# Reading a Nanobody Interface on a Histidine Kinase, Swap by Swap

The target is a histidine kinase from Acetobacteraceae, and the stretch shown may be one domain of it.

Target sequence: MPPTPQTKDQTTPDTADVAGIRAHLHDIRGLLSPAMMQADILSAHPDARVRAGAEAIIKAIEATVGRMDQIRRTCLPARRKDE

Starting nanobody, numbered sequentially along the chain: QVQLQESGGGLVQAGGSLRLSCAASGGVSSIRAMAWFRQAPGKAREFAAGIGVRSGITDYEDSVKGRFTISRDNAKNTMYLQMNSLKPEDTAVYYCAAATRYNLGGYQDESDYDYWGKGTQVTVSS

Structure prediction before any mutation:
Amino acid sequence: MPPTPQTKDQTTPDTADVAGIRAHLHDIRGLLSPAMMQADILSAHPDARVRAGAEAIIKAIEATVGRMDQIRRTCLPARRKDE
Amino acid sequence: QVQLQESGGGLVQAGGSLRLSCAASGGVSSIRAMAWFRQAPGKAREFAAGIGVRSGITDYEDSVKGRFTISRDNAKNTMYLQMNSLKPEDTAVYYCAAATRYNLGGYQDESDYDYWGKGTQVTVSS
């Protein structure tokens, strides 16, 4: 009878999975950064409708980053402080 | 050039409440985020709470979540920290900080804050 393959505990993510998720979160922030910069510029526009649109974009991006940070805190282990 | 002035610290018994204020002046139109950091004796300074100036979106360190509430009055350029159910481990110097760029890593990294107040002492006695 062939030996049963050992399975890893699926409740603890692998180190490679954690590093991959951290890299994706970092990359998404980098993709959002130019959009935030443009929205910040537009938030000083003389037209009130342009300013309101810019502020909505800023709010949406900040909310998105907040959810991404919540994913990091909830789903990834904290970095070890004594390394 | 932004200046930040904290007030509202003091001595309070465990279980009590304090409200900290941070008045911003100078180039306040450049502020994008504000936060409270705290430094207990002999420890590194740590994030307590942060707020986005335009969005109003807030974030908290886990140890203060549910007890502390950050808010901001945009007309007065003043940020507040309502601290309820205070514990002796909340004893620290509390610093107001302001960032003039959006930080898409969240509010918790102190290196992203360009301006700092002098701090206000909070002491919670048992």

The structures and binding outcomes described here were computed from predicted interfaces, and none has been measured in the laboratory.

## 1. G52K

The first parent is the starting design itself. The swap put lysine in place of G52, a CDR2 residue with only slight contact to the target's E62. The variant was a poorer predicted binder, so the parent stayed. No trustworthy placement of the complex emerged, so K52's contacts cannot be read. Lysine's charge could in principle suit E62, but its bulk, where glycine had no side chain, may have been the larger effect.

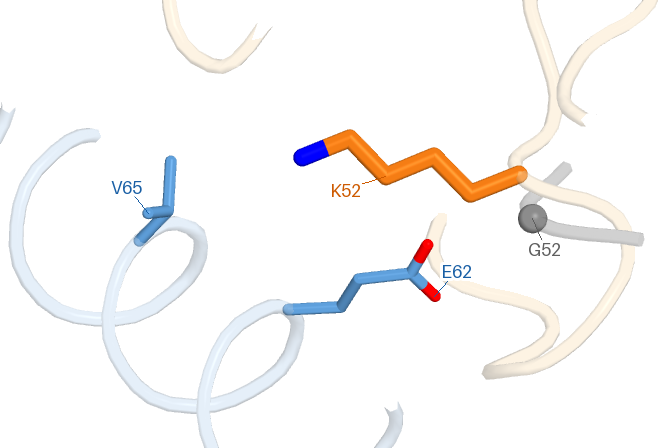
G52K in close-up, with the old side chain in gray, the new one in orange, and the target's E62 and V65 in blue. Dashes in these pictures mark polar contacts in a single prediction; some don't hold up in repeat predictions, and the text doesn't count them.

## 2. R54Y

R54, also in CDR2, formed a salt bridge with the target's E55 and rested against I58. The swap replaced it with tyrosine, which is aromatic and uncharged. It was predicted to impair binding severely, and the parent was retained. Tyrosine cannot replace the salt bridge, which may be part of the story. With no reliable pose for the variant, though, the size of the drop remains unexplained.

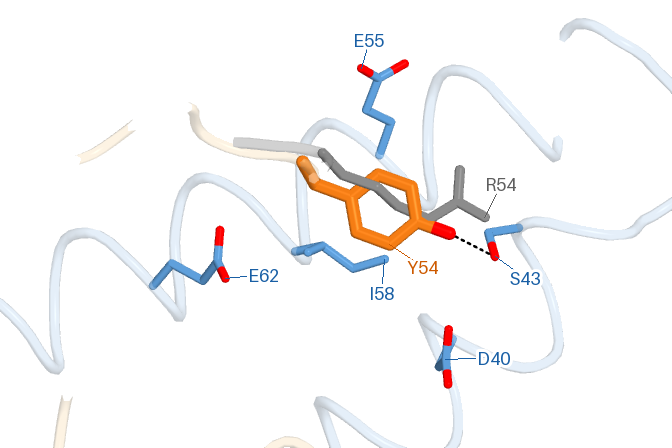
R54Y in close-up, with the target's D40, S43, E55, I58 and E62.

## 3. Y107A

Y107 lies in CDR3, where its contact with the target's E62 was slight. Alanine removes nearly the whole side chain, ring included. The modelled interaction became much weaker, leaving the parent unchanged. Again the complex could not be placed with confidence. The likeliest reading is that the aromatic bulk at 107 matters more than its few direct contacts suggest.

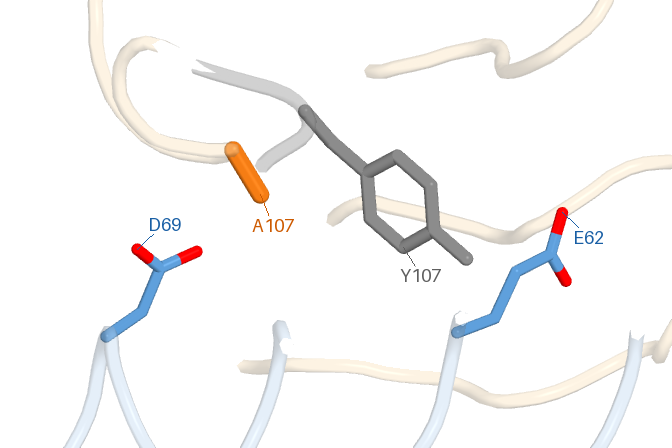
Y107A in close-up, with the target's E62 and D69.

## 4. D59L

In CDR2, D59 made a salt bridge with the target's R73 while sitting near D69, whose charge is also negative. Leucine is similar in size but carries no charge. The variant ranked lower than the parent and was not carried forward. L59 had no lasting contact with the target, and the binder's L104 lost its packing against R29. Losing the charge pairing with R73 is one probable contributor.

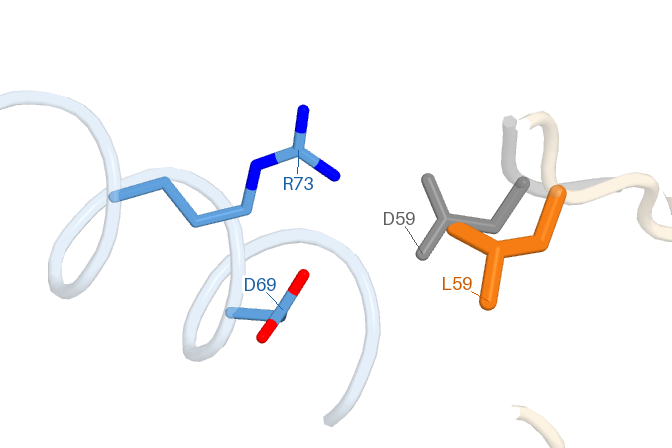
D59L in close-up, with the target's D69 and R73.

## 5. I57V + Q108R

Two swaps came together. In CDR2, I57, which packed against the target's E62 and A63, became the slightly smaller valine. In CDR3, Q108, which lightly touched D69, R72 and R73, became arginine. The pair was predicted to be beneficial, and both swaps entered the new parent. V57 kept its packing on E62, while R108 lay along R73 despite their matching positive charges. These contacts do not clearly explain the gain, and nothing here shows which swap produced it.

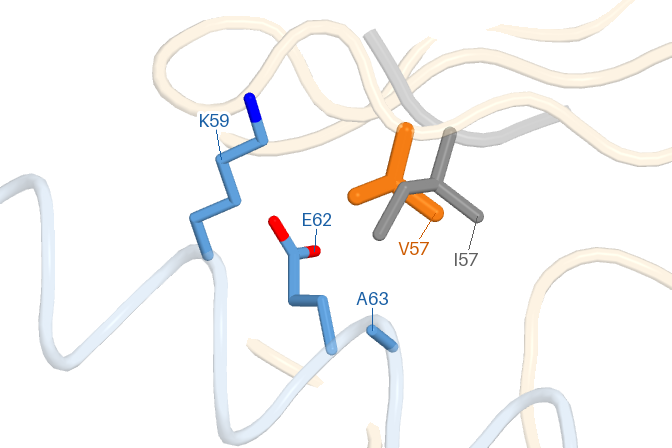
I57V in close-up, with the target's K59, E62 and A63.

## 6. D59G + Y107A

In the new parent, D59 was still near the target's D69 but no longer showed a salt bridge with R73, and Y107 formed an H-bond with E62. This variant reduced the two residues to glycine and alanine. It was a poorer predicted binder, so the parent held its place. Neither new residue kept a steady contact, although the binder's L104 gained packing on I61. Trimming two side chains probably cost useful surface, but the pair cannot be split into separate effects.

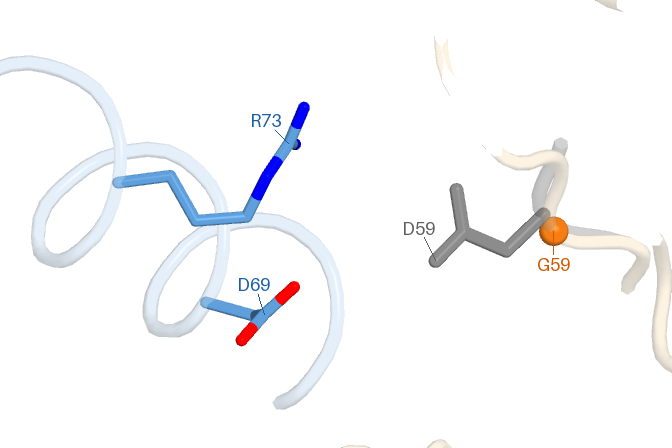
D59G in close-up, with the target's D69 and R73.

## 7. G106Y

G106, in CDR3, grazed the target's V65. Tyrosine brought a large aromatic side chain to a spot that had none. The swap was predicted to be deleterious, and the parent did not change. Y106 did find packing on D69 and R72, but elsewhere the binder's R32 lost its packing on D40 and L104 lost its backbone H-bond to R29. The added bulk may have disturbed neighboring contacts worth more than the new ones.

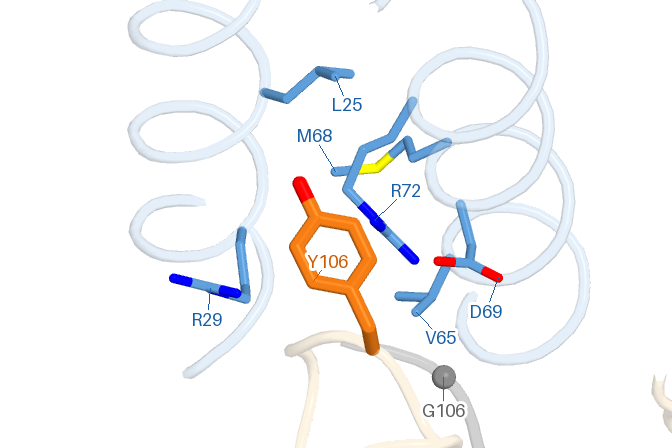
G106Y in close-up, with the target's L25, R29, V65, M68, D69 and R72.

## 8. Y102V + L104Y

Both swaps fell in CDR3. Y102 packed on the target's M36, D40, I58 and E62. L104 packed on R29, L32, S33, M36 and V65, with its backbone also H-bonded to R29. Valine took the first position and tyrosine the second. The modelled interaction got weaker, and neither swap was kept. V102 reached only M36, while Y104 held only S33 and M36. Lost packing is the probable cause, though the two positions cannot be told apart here.

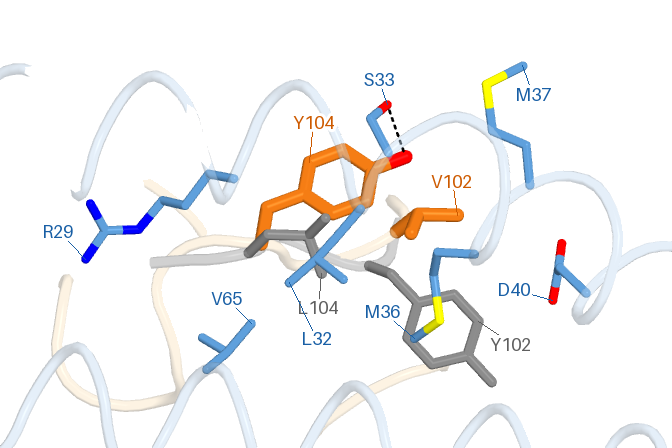
Y102V and L104Y in close-up, with the target's R29, L32, S33, M36, M37, D40 and V65.

## 9. Y102L

This variant changed Y102 alone, with the same parent contacts to the target's M36, D40, I58 and E62. Leucine is hydrophobic like much of a tyrosine, but it has neither ring nor hydroxyl. The variant ranked lower, and the parent carried on with Y102. L102 packed only on M36, and the binder's R32 lost its packing on D40. A smaller side chain without a ring probably covers too little of this surface.

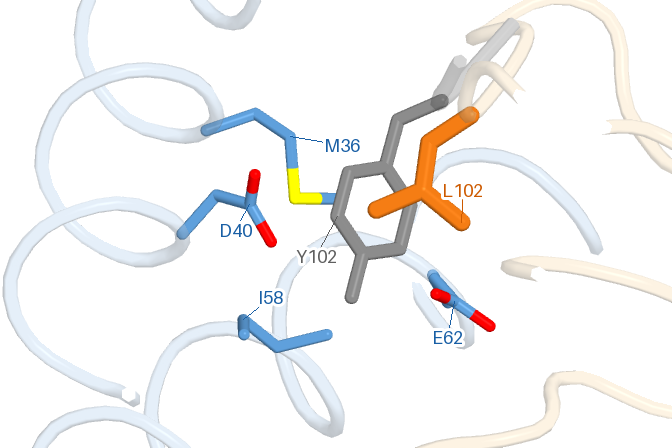
Y102L in close-up, with the target's M36, D40, I58 and E62.

## 10. Y107F

The parent's Y107 made an H-bond with the target's E62. Phenylalanine keeps the aromatic ring and drops only the hydroxyl, so the swap gives up that H-bond. It was predicted to improve binding, and F107 joined the parent. The new residue merely brushed E62, so direct contacts do not account for the gain. The result does suggest that the ring, rather than the hydroxyl, is the part worth keeping.

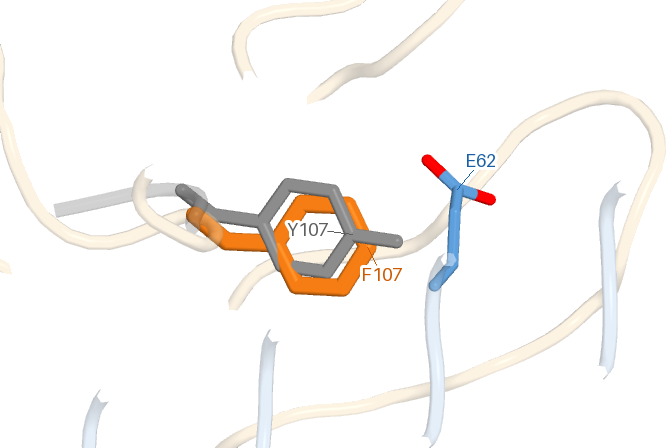
Y107F in close-up, with the target's E62.

## 11. R54I

By this stage R54 packed on the target's S43 and no longer showed its salt bridge with E55. Isoleucine exchanges a long charged side chain for a compact hydrophobic one. The swap was predicted to be roughly neutral, and the parent kept R54. I54 packed on E55 and I58 instead of S43. One set of modest packing contacts may simply have stood in for another.

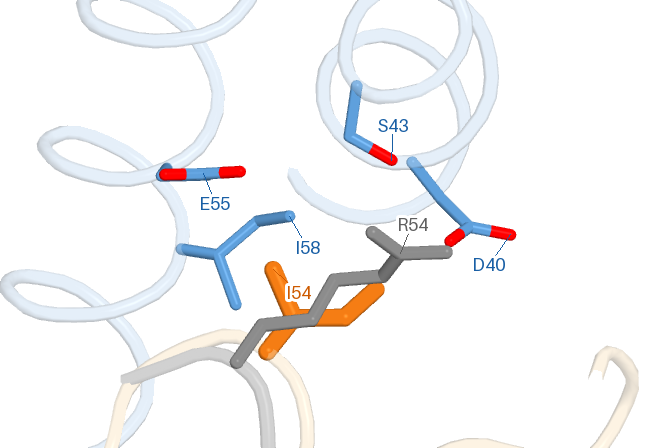
R54I in close-up, with the target's D40, S43, E55 and I58.

## 12. S55R + R108I

In CDR2, S55 packed on the target's I58 and K59 and made an H-bond with E62. In CDR3, R108 had a salt bridge with D69 and packed on R73, close to its like charge. The variant placed arginine at 55 and isoleucine at 108. It was a far poorer predicted binder, so both parent residues stayed. No dependable pose was found. Isoleucine cannot make the D69 salt bridge, which may have contributed, but the effects of the two swaps remain tangled.

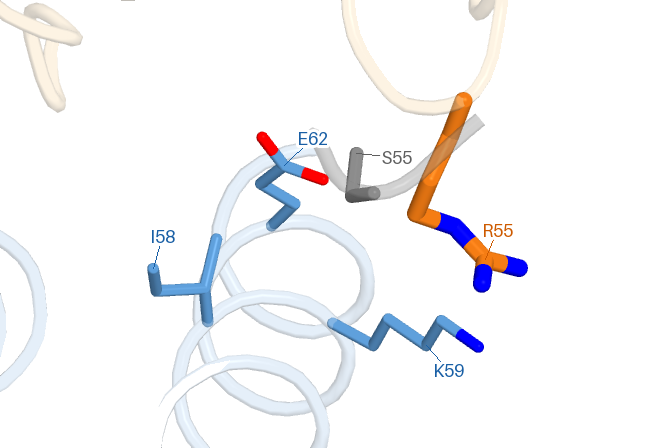
S55R in close-up, with the target's I58, K59 and E62.

## 13. V57A + R108K

V57 packed on the target's K59 and E62, while R108 paired with D69 and lay against R73. Alanine shortened the first side chain, and lysine kept the positive charge of the second. The modelled interaction weakened sharply, and the parent was unchanged. A57 only skimmed K59 and E62, and K108 stayed on R73 without the D69 salt bridge. The binder's R54 also lost S43, and Y102 lost E62. Reduced packing at 57 is a plausible factor, but the swaps were not tested separately.

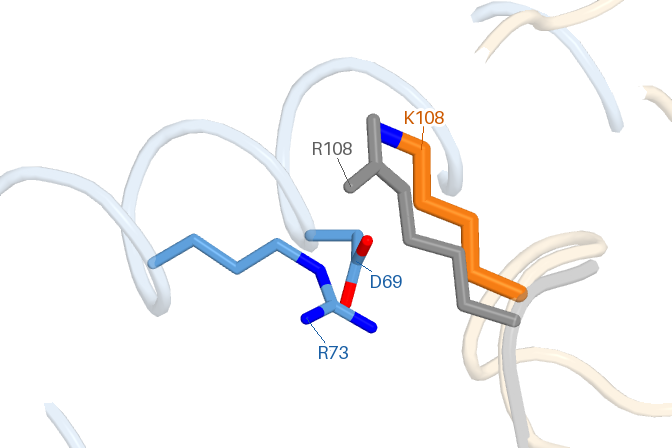
R108K in close-up, with the target's D69 and R73.

## 14. A99R

A99 sits in CDR3 and had no steady contact with the target. Arginine adds length and a positive charge. The variant ranked about level with the parent, which was left as it was. R99 made no steady contact either, which probably explains why so large a chemical change mattered so little.

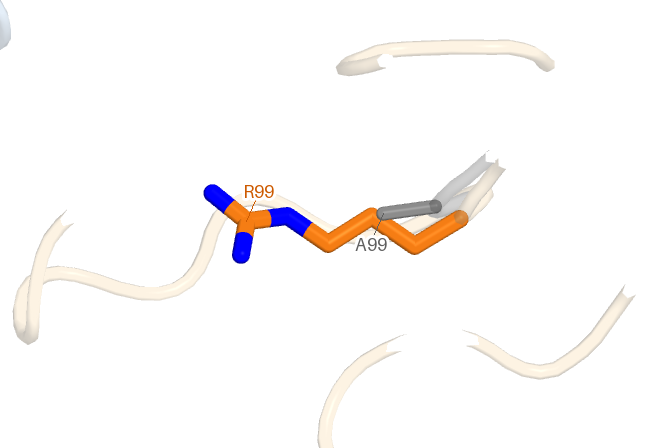
A99R in close-up, with no target residue near enough to be drawn.

## 15. D59L

The earlier leucine swap returned in a changed parent, where D59 was near the target's D69 and had no salt bridge listed. It was predicted to be strongly deleterious, so D59 remained. L59 just touched D69, while the binder's R54 gained a salt bridge with D40 and R108 came close to the like-charged R72. Removing one negative charge from beside another might have been expected to help, so the contacts do not explain this loss.

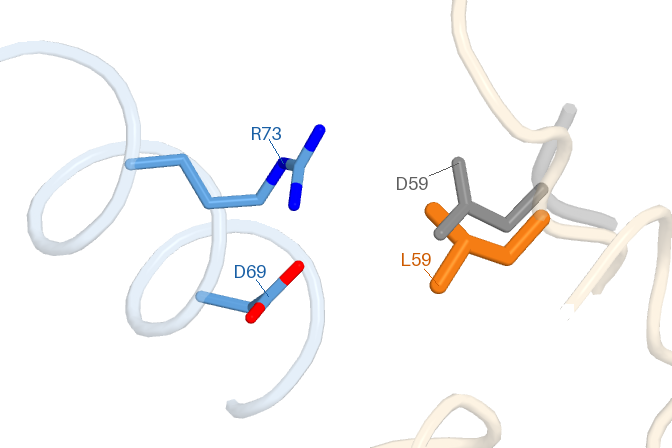
D59L in close-up, with the target's D69 and R73.

## 16. L104R

L104 still packed on the target's R29, L32, S33, M36 and V65, with its backbone H-bonded to R29. Arginine is longer and positively charged. The swap was predicted to impair binding badly, and the parent kept leucine. R104 retained only faint contact with R29 and V65. A charged side chain probably suits this largely hydrophobic patch poorly, especially beside the positive R29.

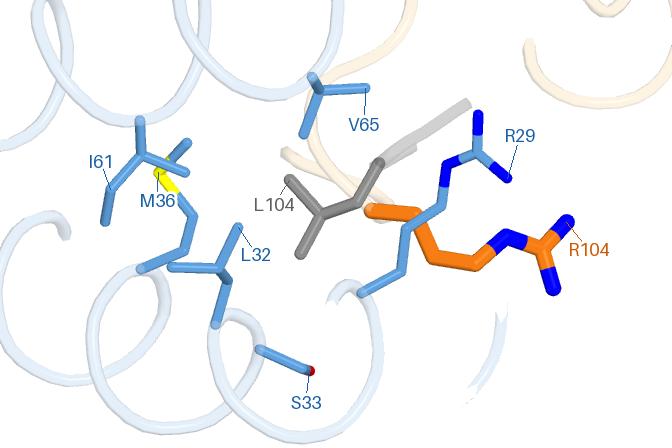
L104R in close-up, with the target's R29, L32, S33, M36, I61 and V65.

## 17. R54K

The parent's R54 packed on the target's S43. Lysine preserves the positive charge on a differently shaped side chain. The variant was a better predicted binder, and K54 became part of the parent. K54 formed a salt bridge with D40 and an H-bond with S43, and packed on S43 and I58. The binder's S55 also gained packing on E62. Pairing lysine's charge with D40 is a likely source of the improvement.

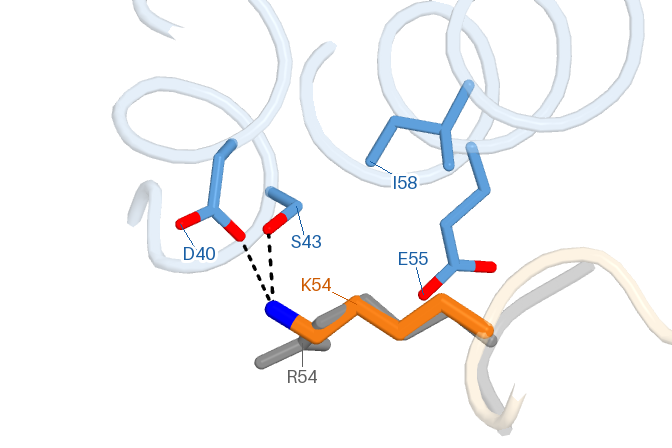
R54K in close-up, with the target's D40, S43, E55 and I58.

## 18. G52N

G52 again had slight contact with the target's E62. Asparagine is polar and uncharged, and smaller than lysine. The variant ranked far lower, leaving the parent intact. Its complex had no reliable placement, so contacts cannot settle the cause. As with lysine, the likeliest problem is a side chain where glycine had none.

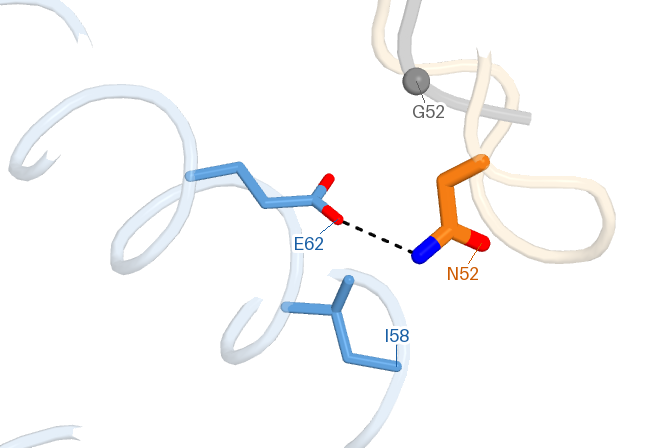
G52N in close-up, with the target's I58 and E62.

The overall best is therefore the parent from trial 17, which carries I57V, Q108R, Y107F and R54K. It is predicted to bind far better than the starting design, with moderate confidence in its modelled interface.

Final nanobody sequence: QVQLQESGGGLVQAGGSLRLSCAASGGVSSIRAMAWFRQAPGKAREFAAGIGVKSGVTDYEDSVKGRFTISRDNAKNTMYLQMNSLKPEDTAVYYCAAATRYNLGGFRDESDYDYWGKGTQVTVSS

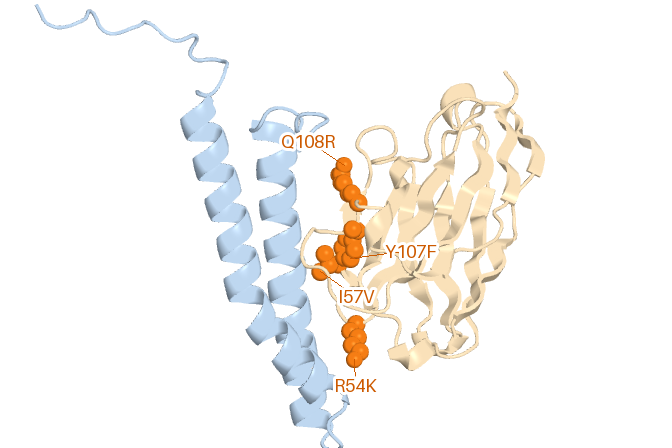
The whole final complex, with the target in pale blue, the binder in pale orange, and the side chains that differ from the start as orange spheres.

## What this target wants from a binder

The predictions favor a hydrophobic core with charged and polar contacts around it. At the binder's 104, leucine suits the target's L32, S33, M36 and V65, and arginine fared badly there. At 102, tyrosine spans M36, D40, I58 and E62, and leucine covered less. Valine at 102 and tyrosine at 104 also did poorly, but only as a pair.

Position 107 favors an aromatic side chain, with phenylalanine ahead of tyrosine. At 54, lysine did best, pairing with the target's D40. Isoleucine roughly matched arginine and tyrosine did much worse, so positive charge alone does not explain this position.

Aspartate is the safer choice at 59, since leucine lost ground twice, though its contacts do not fully show why. Valine at 57 and arginine at 108 arrived together, so their separate value is uncertain. Serine at 55 is likewise worth keeping only provisionally, because its one replacement came with another swap.

The predictions also advise against adding side chains at G52 or G106, even where a new contact looks possible. Position 99, away from the target, tolerated arginine but offered no gain. The broader lesson is to protect the packing around 102 and 104 first, then look for charge pairs at the edge.